Q: What surface does this nanobody cover on its target, a DUF2508 domain-containing protein from Clostridia?

The target is: MIFMFFSKKNASKQAYRRETNELKRQIELSKTAILSAQNQFEQVVDPTLVDCYIYELNAAQLRYQFLLRRLKKRELQEV

The starting binder is: EVQLVESGGGVVQPGGSLRLSCAASGFTLSKPLLSWVRQAPGKGPEWVSWIAVNYGYTFYADSVKGRFTISRDNSKNTLYLQMNSLRPEDTALYYCATDLRSLLDNSSSSQGTLVTVSS

Backbone model:
């Protein structure tokens, strides 16, 4: 009984930490996506591609902001 | 030598308006991407708005859409943020950036301008 209780608590903590670490990895990937999109936007000359890269850049930064808010929420819930 | 200087912050009541300015010195605001970022006390940086210079695109965070307007004056080398219908949750240090890097690592080279919305 007591061993099963500690085992469930440890498994729940490990799952929470794995999810938080995965979120941190996604944040790092989204940073790379922003930097890549900004570089492509700065180098583009074709007017049709300008629109494409502008919206791509905005989407990349919105995704980054979403992931940051999610990470901050999880860190505030750590006890 | 390259500097961004924010101004126009202050204390206002809810529902009030402010116009923030960001003046560049040591370079021209000819970068294709200019933005406003804010940081509330004890919180991380939050993107507010950005403009794709010379392409006519502006983007806003959902929390400020319809209330804030980003603009640029090429002749004055200045970026603006018109803030209307201000709310207490808009209280923050506001600063401008010439790319999104400062959002990623909080590496602003400027001091920003403080906006406080309270009754």
């Amino acid at each position: 009984m007591i061993f099963m209780f500690f085992s469930k608590k440890n498994a729940s903590k490990q799952a929470y930490r794995r999810e938080t670490n995965e979120l941190k990895r996604q944040i790092e990937l989204s940073k790379t996506a922003i930097l890549s999109a900004q570089n492509q936007f700065e180098q583009v000359v074709d007017p049709t591609l300008v629109d494409c890269y502008i919206y791509e850049l905005n989407a990349a930064q919105l995704r980054y902001q979403f992931l940051l808010r999610r990470l901050k929420k999880r860190e505030l819930q750590e006890v | 030598e390259v500097q961004l200087v924010e101004s126009g912050g202050g204390v206002v009541q809810p529902g009030g308006s402010l116009r923030l300015s960001c003046a560049a010195s040591g370079f021209t605001l000819s970068k294709p991407l200019l933005s406003w970022v804010r940081q509330a006390p004890g919180k991380g940086p939050e993107w507010v708005s950005w403009i794709a210079v010379n392409y006519g695109y502006t983007f806003y965070a959902d929390s400020v859409k319809g209330r804030f307007t980003i603009s640029r004056d090429n002749s004055k080398n200045t970026l603006y943020l018109q803030m209307n219908s201000l709310r207490p949750e808009d209280t923050a240090l506001y600063y401008c950036a010439t790319d999104l890097r400062s959002l990623l690592d909080n590496s602003s080279s400027s001091q920003g301008t403080l906006v406080t919305v309270s009754s």

A: It covers a mostly helical surface, where hydrophobic target residues such as I34, L35, F41, I54 and L57 lie among polar ones such as Q38, E42, N58 and Q61. Numbering runs sequentially along each chain, with no antibody scheme. Every structure and outcome here is computed rather than measured.

Q: With the starting design as the baseline, what does L104T in the binder's CDR3 loop do?

A: It is predicted to be neutral, so the baseline stays. Leucine rests against target K31, I34, L35 and Y64, while the smaller threonine reaches only K31. This suggests that leucine gains little from its extra contacts.

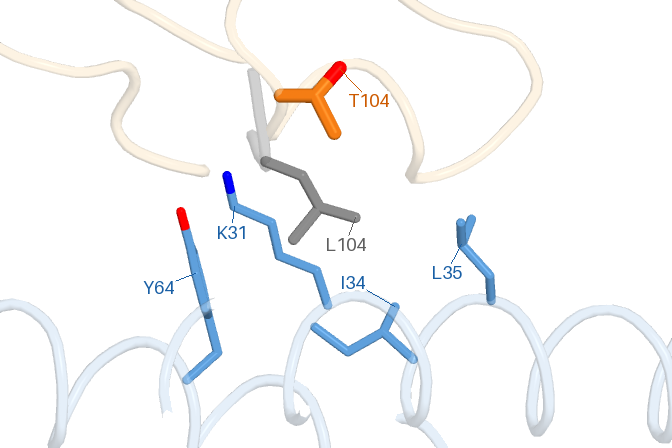
L104T beside target K31, I34, L35 and Y64, with the old side chain gray, the new one orange and target residues blue. Here and below, any dashes link polar atoms that lie close in one sampled model; some don't hold up in repeat predictions, and the text doesn't count them.

Q: And S107D, further along the chain?

A: The modelled interface is essentially unchanged, and the mutation is dropped. Neither side chain has a lasting contact with the target, so the added charge probably finds no partner.

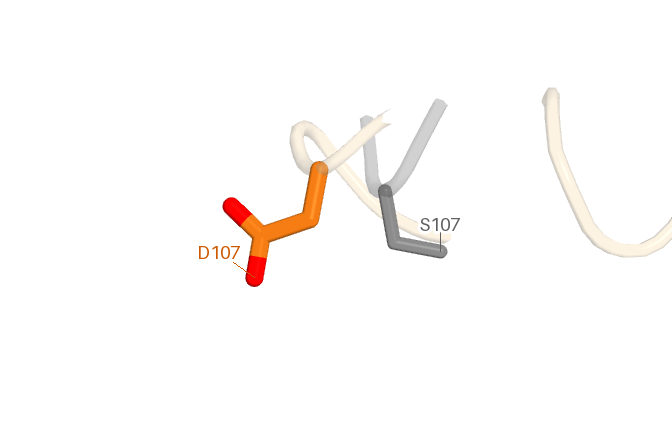
S107D, with no target residue close enough to draw.

Q: What about P32R, A52M and L104W, one in each CDR?

A: The modelled interface improves, and all three enter the baseline. Proline touched only target F41, whereas R32 lies against F41, E42 and V44, hydrogen bonds to the backbones of F41 and V44, and bonds to E42 through its own backbone. M52 keeps alanine's contact with target I54 and also reaches F41. W104 meets the same residues as leucine, with a broader surface. Binder T98 also gains a backbone hydrogen bond to target Q38. This round cannot divide the credit.

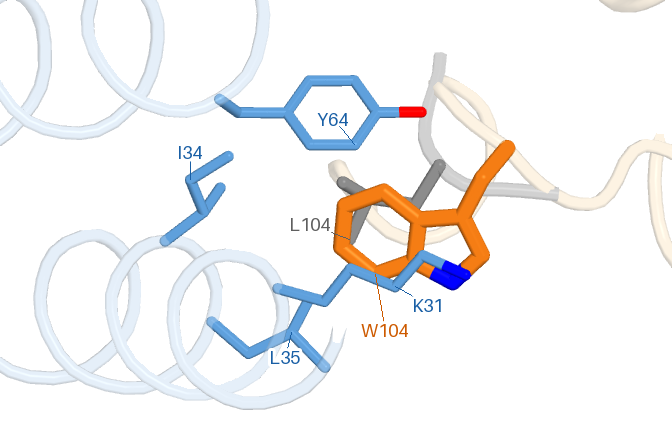
L104W beside target K31, I34, L35 and Y64.

Q: How does R32V fare with Y55G and Y57V in CDR2?

A: The set is predicted to be strongly deleterious and is discarded. No reliable pose emerges, so only the old contacts offer clues. Binder Y55 covered target F41, V50 and I54, while binder Y57 touched target I54 and Y55 and hydrogen bonded to D51. Losing both rings and the arginine plausibly strips away too much interface.

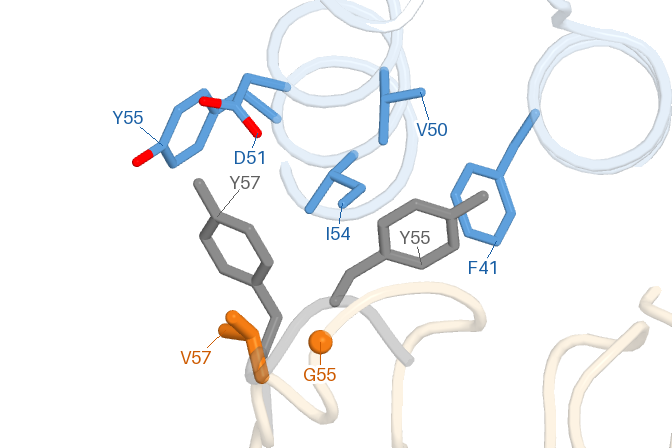
Y57V and Y55G laid onto the earlier pose, with target F41, V50, D51, I54 and Y55.

Q: What happens with K31F, R32Y and L100V on the binder?

A: The modelled interface deteriorates sharply, leaving the baseline as it is. Binder K31 only grazed target E42, but R32 made hydrogen bonds there, and L100 sat against target I34 and Q38. Tyrosine may not reproduce arginine's bonds, and valine may be too short, though the variant cannot be placed well enough to tell.

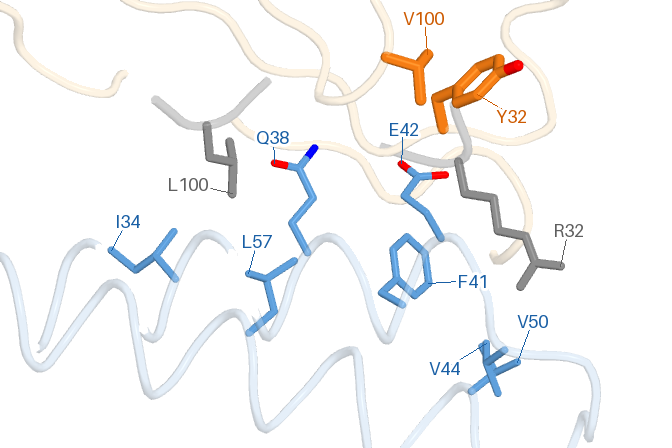
L100V and R32Y laid onto the earlier pose, near target I34, Q38, F41, E42 and V44.

Q: And W104E alone?

A: It is predicted to be highly deleterious, so tryptophan stays. Its contacts with target K31, I34, L35 and Y64 give way to an uncertain pose. A carboxylate probably suits this largely nonpolar patch poorly, despite the nearby lysine.

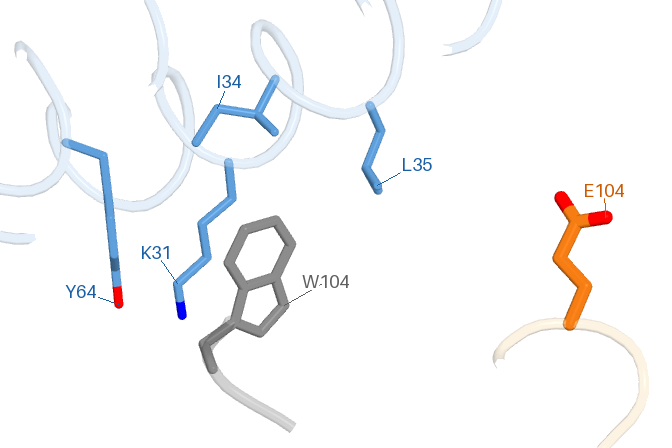
W104E laid onto the earlier pose, with target E28, K31, I34, L35 and Y64.

Q: What does R101L do in the same loop?

A: The modelled interface deteriorates severely, and arginine is retained. R101 leaned on target L35, and the leucine variant has no dependable pose. That contact does not explain so large a loss.

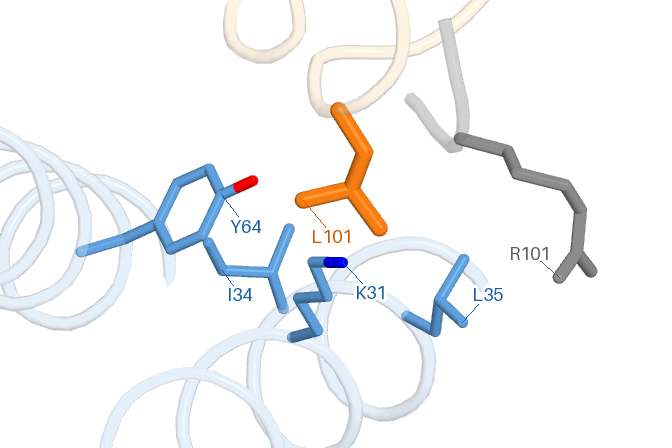
R101L with target K31, I34, L35 and Y64.

Q: How about L34Y, at the edge of the binder's CDR1?

A: This mutation is predicted to be beneficial and joins the baseline. Neither residue steadily touches the target, so contacts do not explain the gain. This position usually faces into an antibody domain, and might influence how the loops sit.

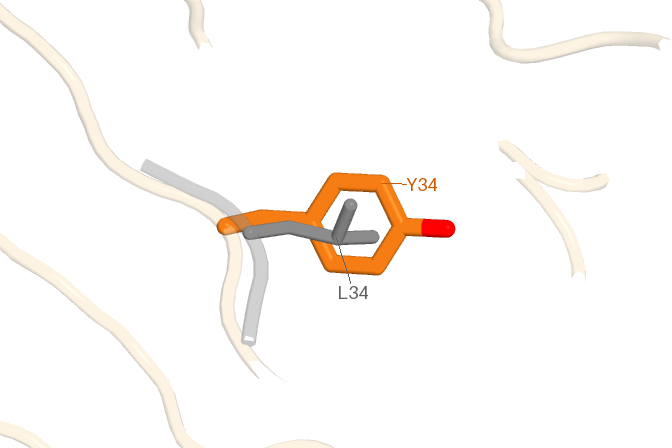
L34Y, with no target residue within drawing range.

Q: What comes of T28I in CDR1, with W50Y and T58E flanking CDR2?

A: The modelled interface improves, and all three are carried forward. Binder positions 28 and 58 make no steady target contact before or after. Y50 keeps tryptophan's packing against target L57, N58 and Q61 and adds hydrogen bonds to N58 and Q61, whose amides are natural partners for a hydroxyl. Binder R32 also gains a bond to the backbone of target E42. Y50 is a plausible cause, but this round does not isolate it.

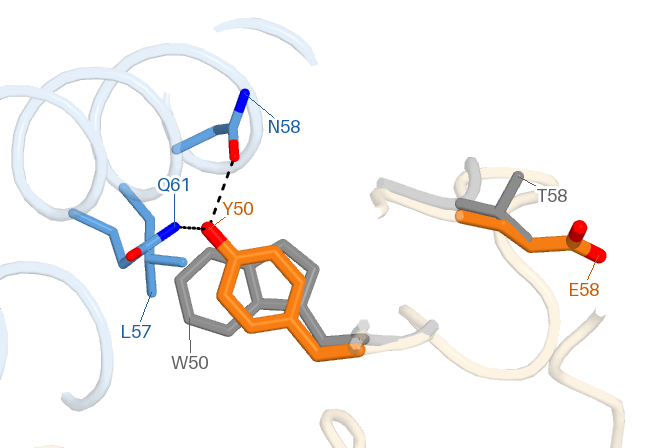
W50Y and T58E with target L57, N58 and Q61.

Q: What if the mutation is Y50I?

A: It is predicted to be strongly deleterious and is not kept. Isoleucine only brushes target L57, giving up N58 and Q61, and binder R32 loses some hydrogen bonds too. The site appears to need tyrosine's reach and perhaps its polar tip.

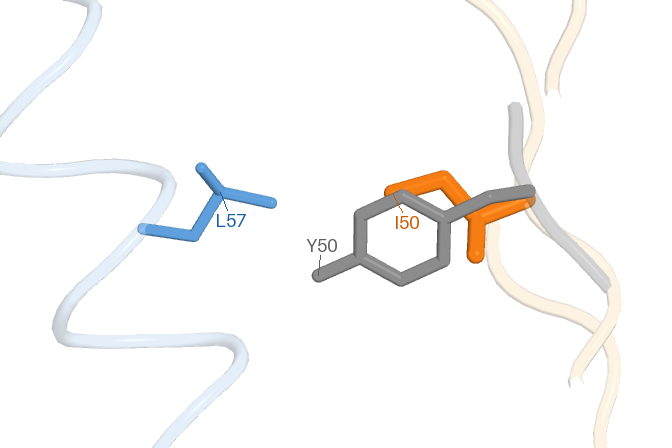
Y50I near target L57, with the old binder laid onto the new pose.

Q: And Y50F together with T98Y and L100Y?

A: The modelled interface deteriorates greatly, so the baseline holds. Phenylalanine lacks the hydroxyl that Y50 offers target N58 and Q61. Binder T98 and L100 both made backbone hydrogen bonds to target Q38, and bulky rings could disturb that close approach. With no trustworthy pose, both explanations remain guesses.

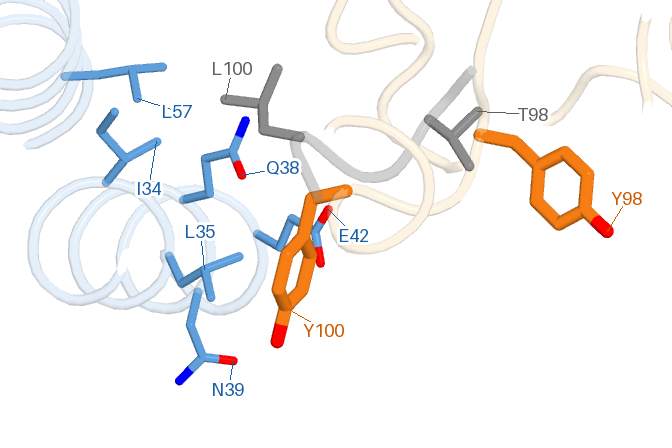
L100Y and T98Y with target I34, L35, Q38, N39, E42 and L57.

Q: What follows from R32T, F59W and W104R?

A: Together they are predicted to be severely deleterious, and none is adopted. The variant's placement is uncertain. It shortens the residue bonding to the target backbone around F41, enlarges the ring against target I54 and N58, and brings a positive charge near target K31. Any of these could contribute.

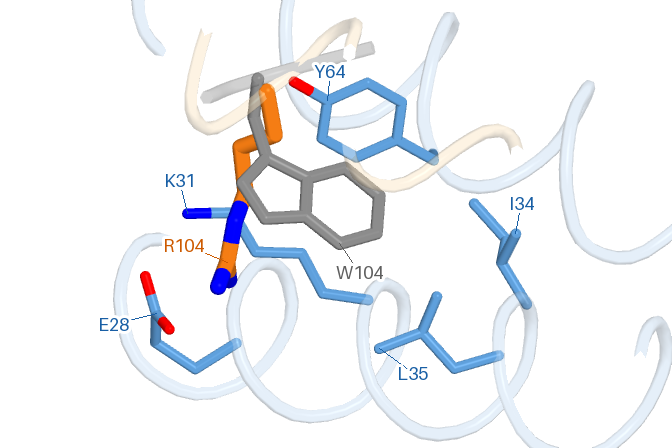
W104R laid onto the earlier pose, with target E28, K31, I34, L35 and Y64.

Q: How does the round with F59H, D99N and W104I go?

A: The modelled interface deteriorates steeply, and the baseline is unchanged. H59 keeps target I54 but loses N58, while binder position 99 remains marginal beside target Q38. I104 meets the same residues as tryptophan and even adds a backbone hydrogen bond to target Y64. However, the pose shifts and binder R32 loses its hold on target F41, so the cost may lie partly away from the mutations.

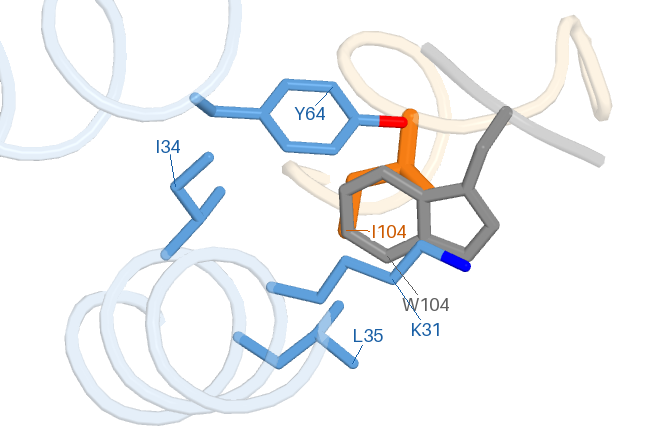
W104I beside target K31, I34, L35 and Y64.

Q: What about Y50W, M52V and W104L?

A: This combination is predicted to be highly deleterious and is set aside. V52 and L104 keep the same target partners, though with smaller side chains. W50 rests on target I54, L57 and N58 without tyrosine's hydrogen bonds, and binder R32 lets go of target E42. New CDR3 contacts with target Q38 and Q61 apparently do not compensate.

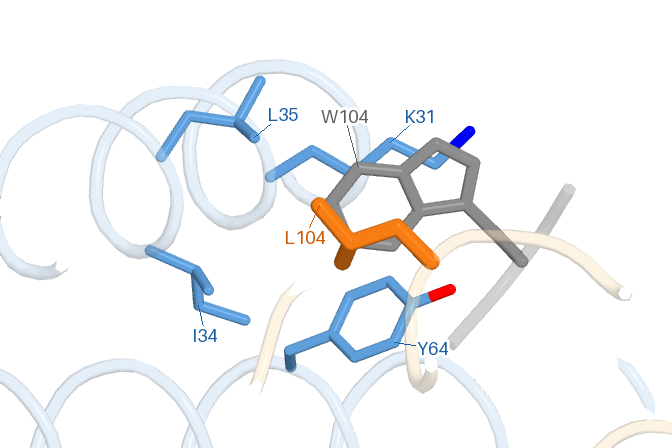
W104L beside target K31, I34, L35 and Y64.

Q: And R32P, Y50W and W104L, which all restore starting residues?

A: The modelled interface deteriorates drastically, so none is restored. No convincing pose is found. The likely costs are R32's bonds to the target backbone, Y50's bonds to target N58 and Q61, and W104's broad surface, but their shares cannot be separated.

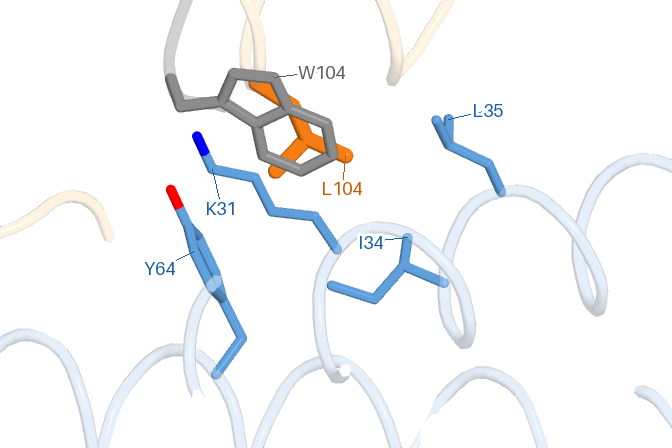
W104L with target K31, I34, L35 and Y64 around it.

Q: What does W104L do by itself?

A: Even alone it is predicted to be strongly deleterious, and W104 remains. Leucine keeps target K31 and L35 but loses I34 and Y64. Hydrogen bonds also disappear from binder R32 to the target E42 backbone and from binder Y50 to target Q61. The large ring may steady the whole pose in a way leucine cannot, which would fit the earlier tie between leucine and threonine.

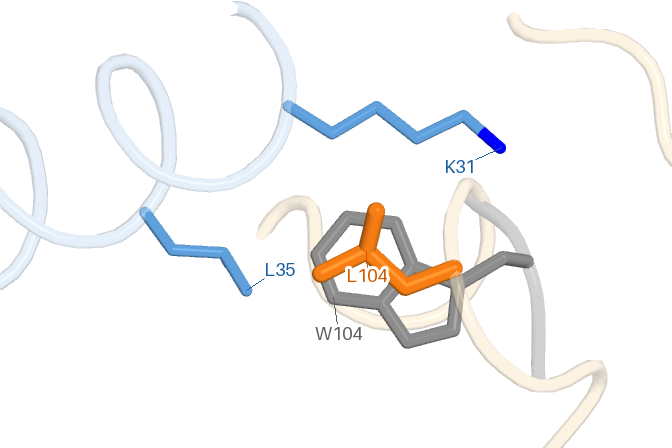
W104L near target K31 and L35, with the old binder laid onto the new pose.

Q: Which design is best overall?

A: It is the baseline carrying T28I, P32R, L34Y, W50Y, A52M, T58E and L104W. Its modelled interface improves greatly on the start and is predicted with confidence.

Its sequence is: EVQLVESGGGVVQPGGSLRLSCAASGFILSKRLYSWVRQAPGKGPEWVSYIMVNYGYEFYADSVKGRFTISRDNSKNTLYLQMNSLRPEDTALYYCATDLRSLWDNSSSSQGTLVTVSS

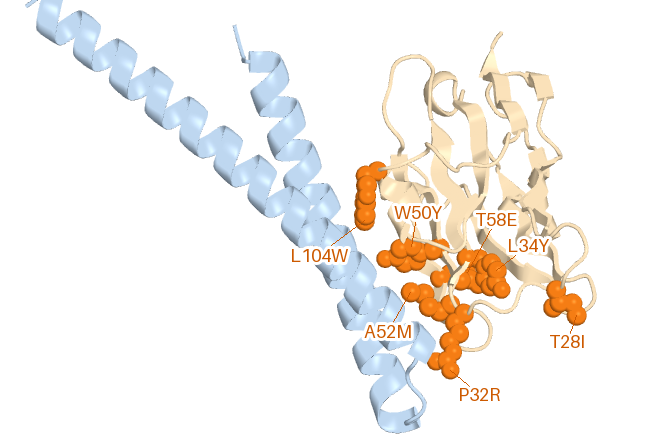
The whole final complex, with the target pale blue, the binder pale orange and side chains that differ from the start as orange spheres.

Q: So what does this target want from a binder?

A: The predictions favor tryptophan at 104 across target K31, I34, L35 and Y64, tyrosine at 50 bonding to target N58 and Q61, and arginine at 101. Single mutations support each of these, as well as tyrosine at binder position 34, which makes no steady target contact.

With evidence only from combined mutations, they also favor arginine at 32 to bond with the target backbone around F41, and binder M52, Y55, Y57 and F59 as hydrophobic and aromatic cover around target I54. Binder T98 and L100 supply backbone hydrogen bonds to target Q38.

They argue against smaller or charged residues at 104, a short aliphatic side chain at 50 and leucine at 101. More tentatively, they disfavor replacing R32, stripping the CDR2 tyrosines or crowding positions 98 and 100 with rings.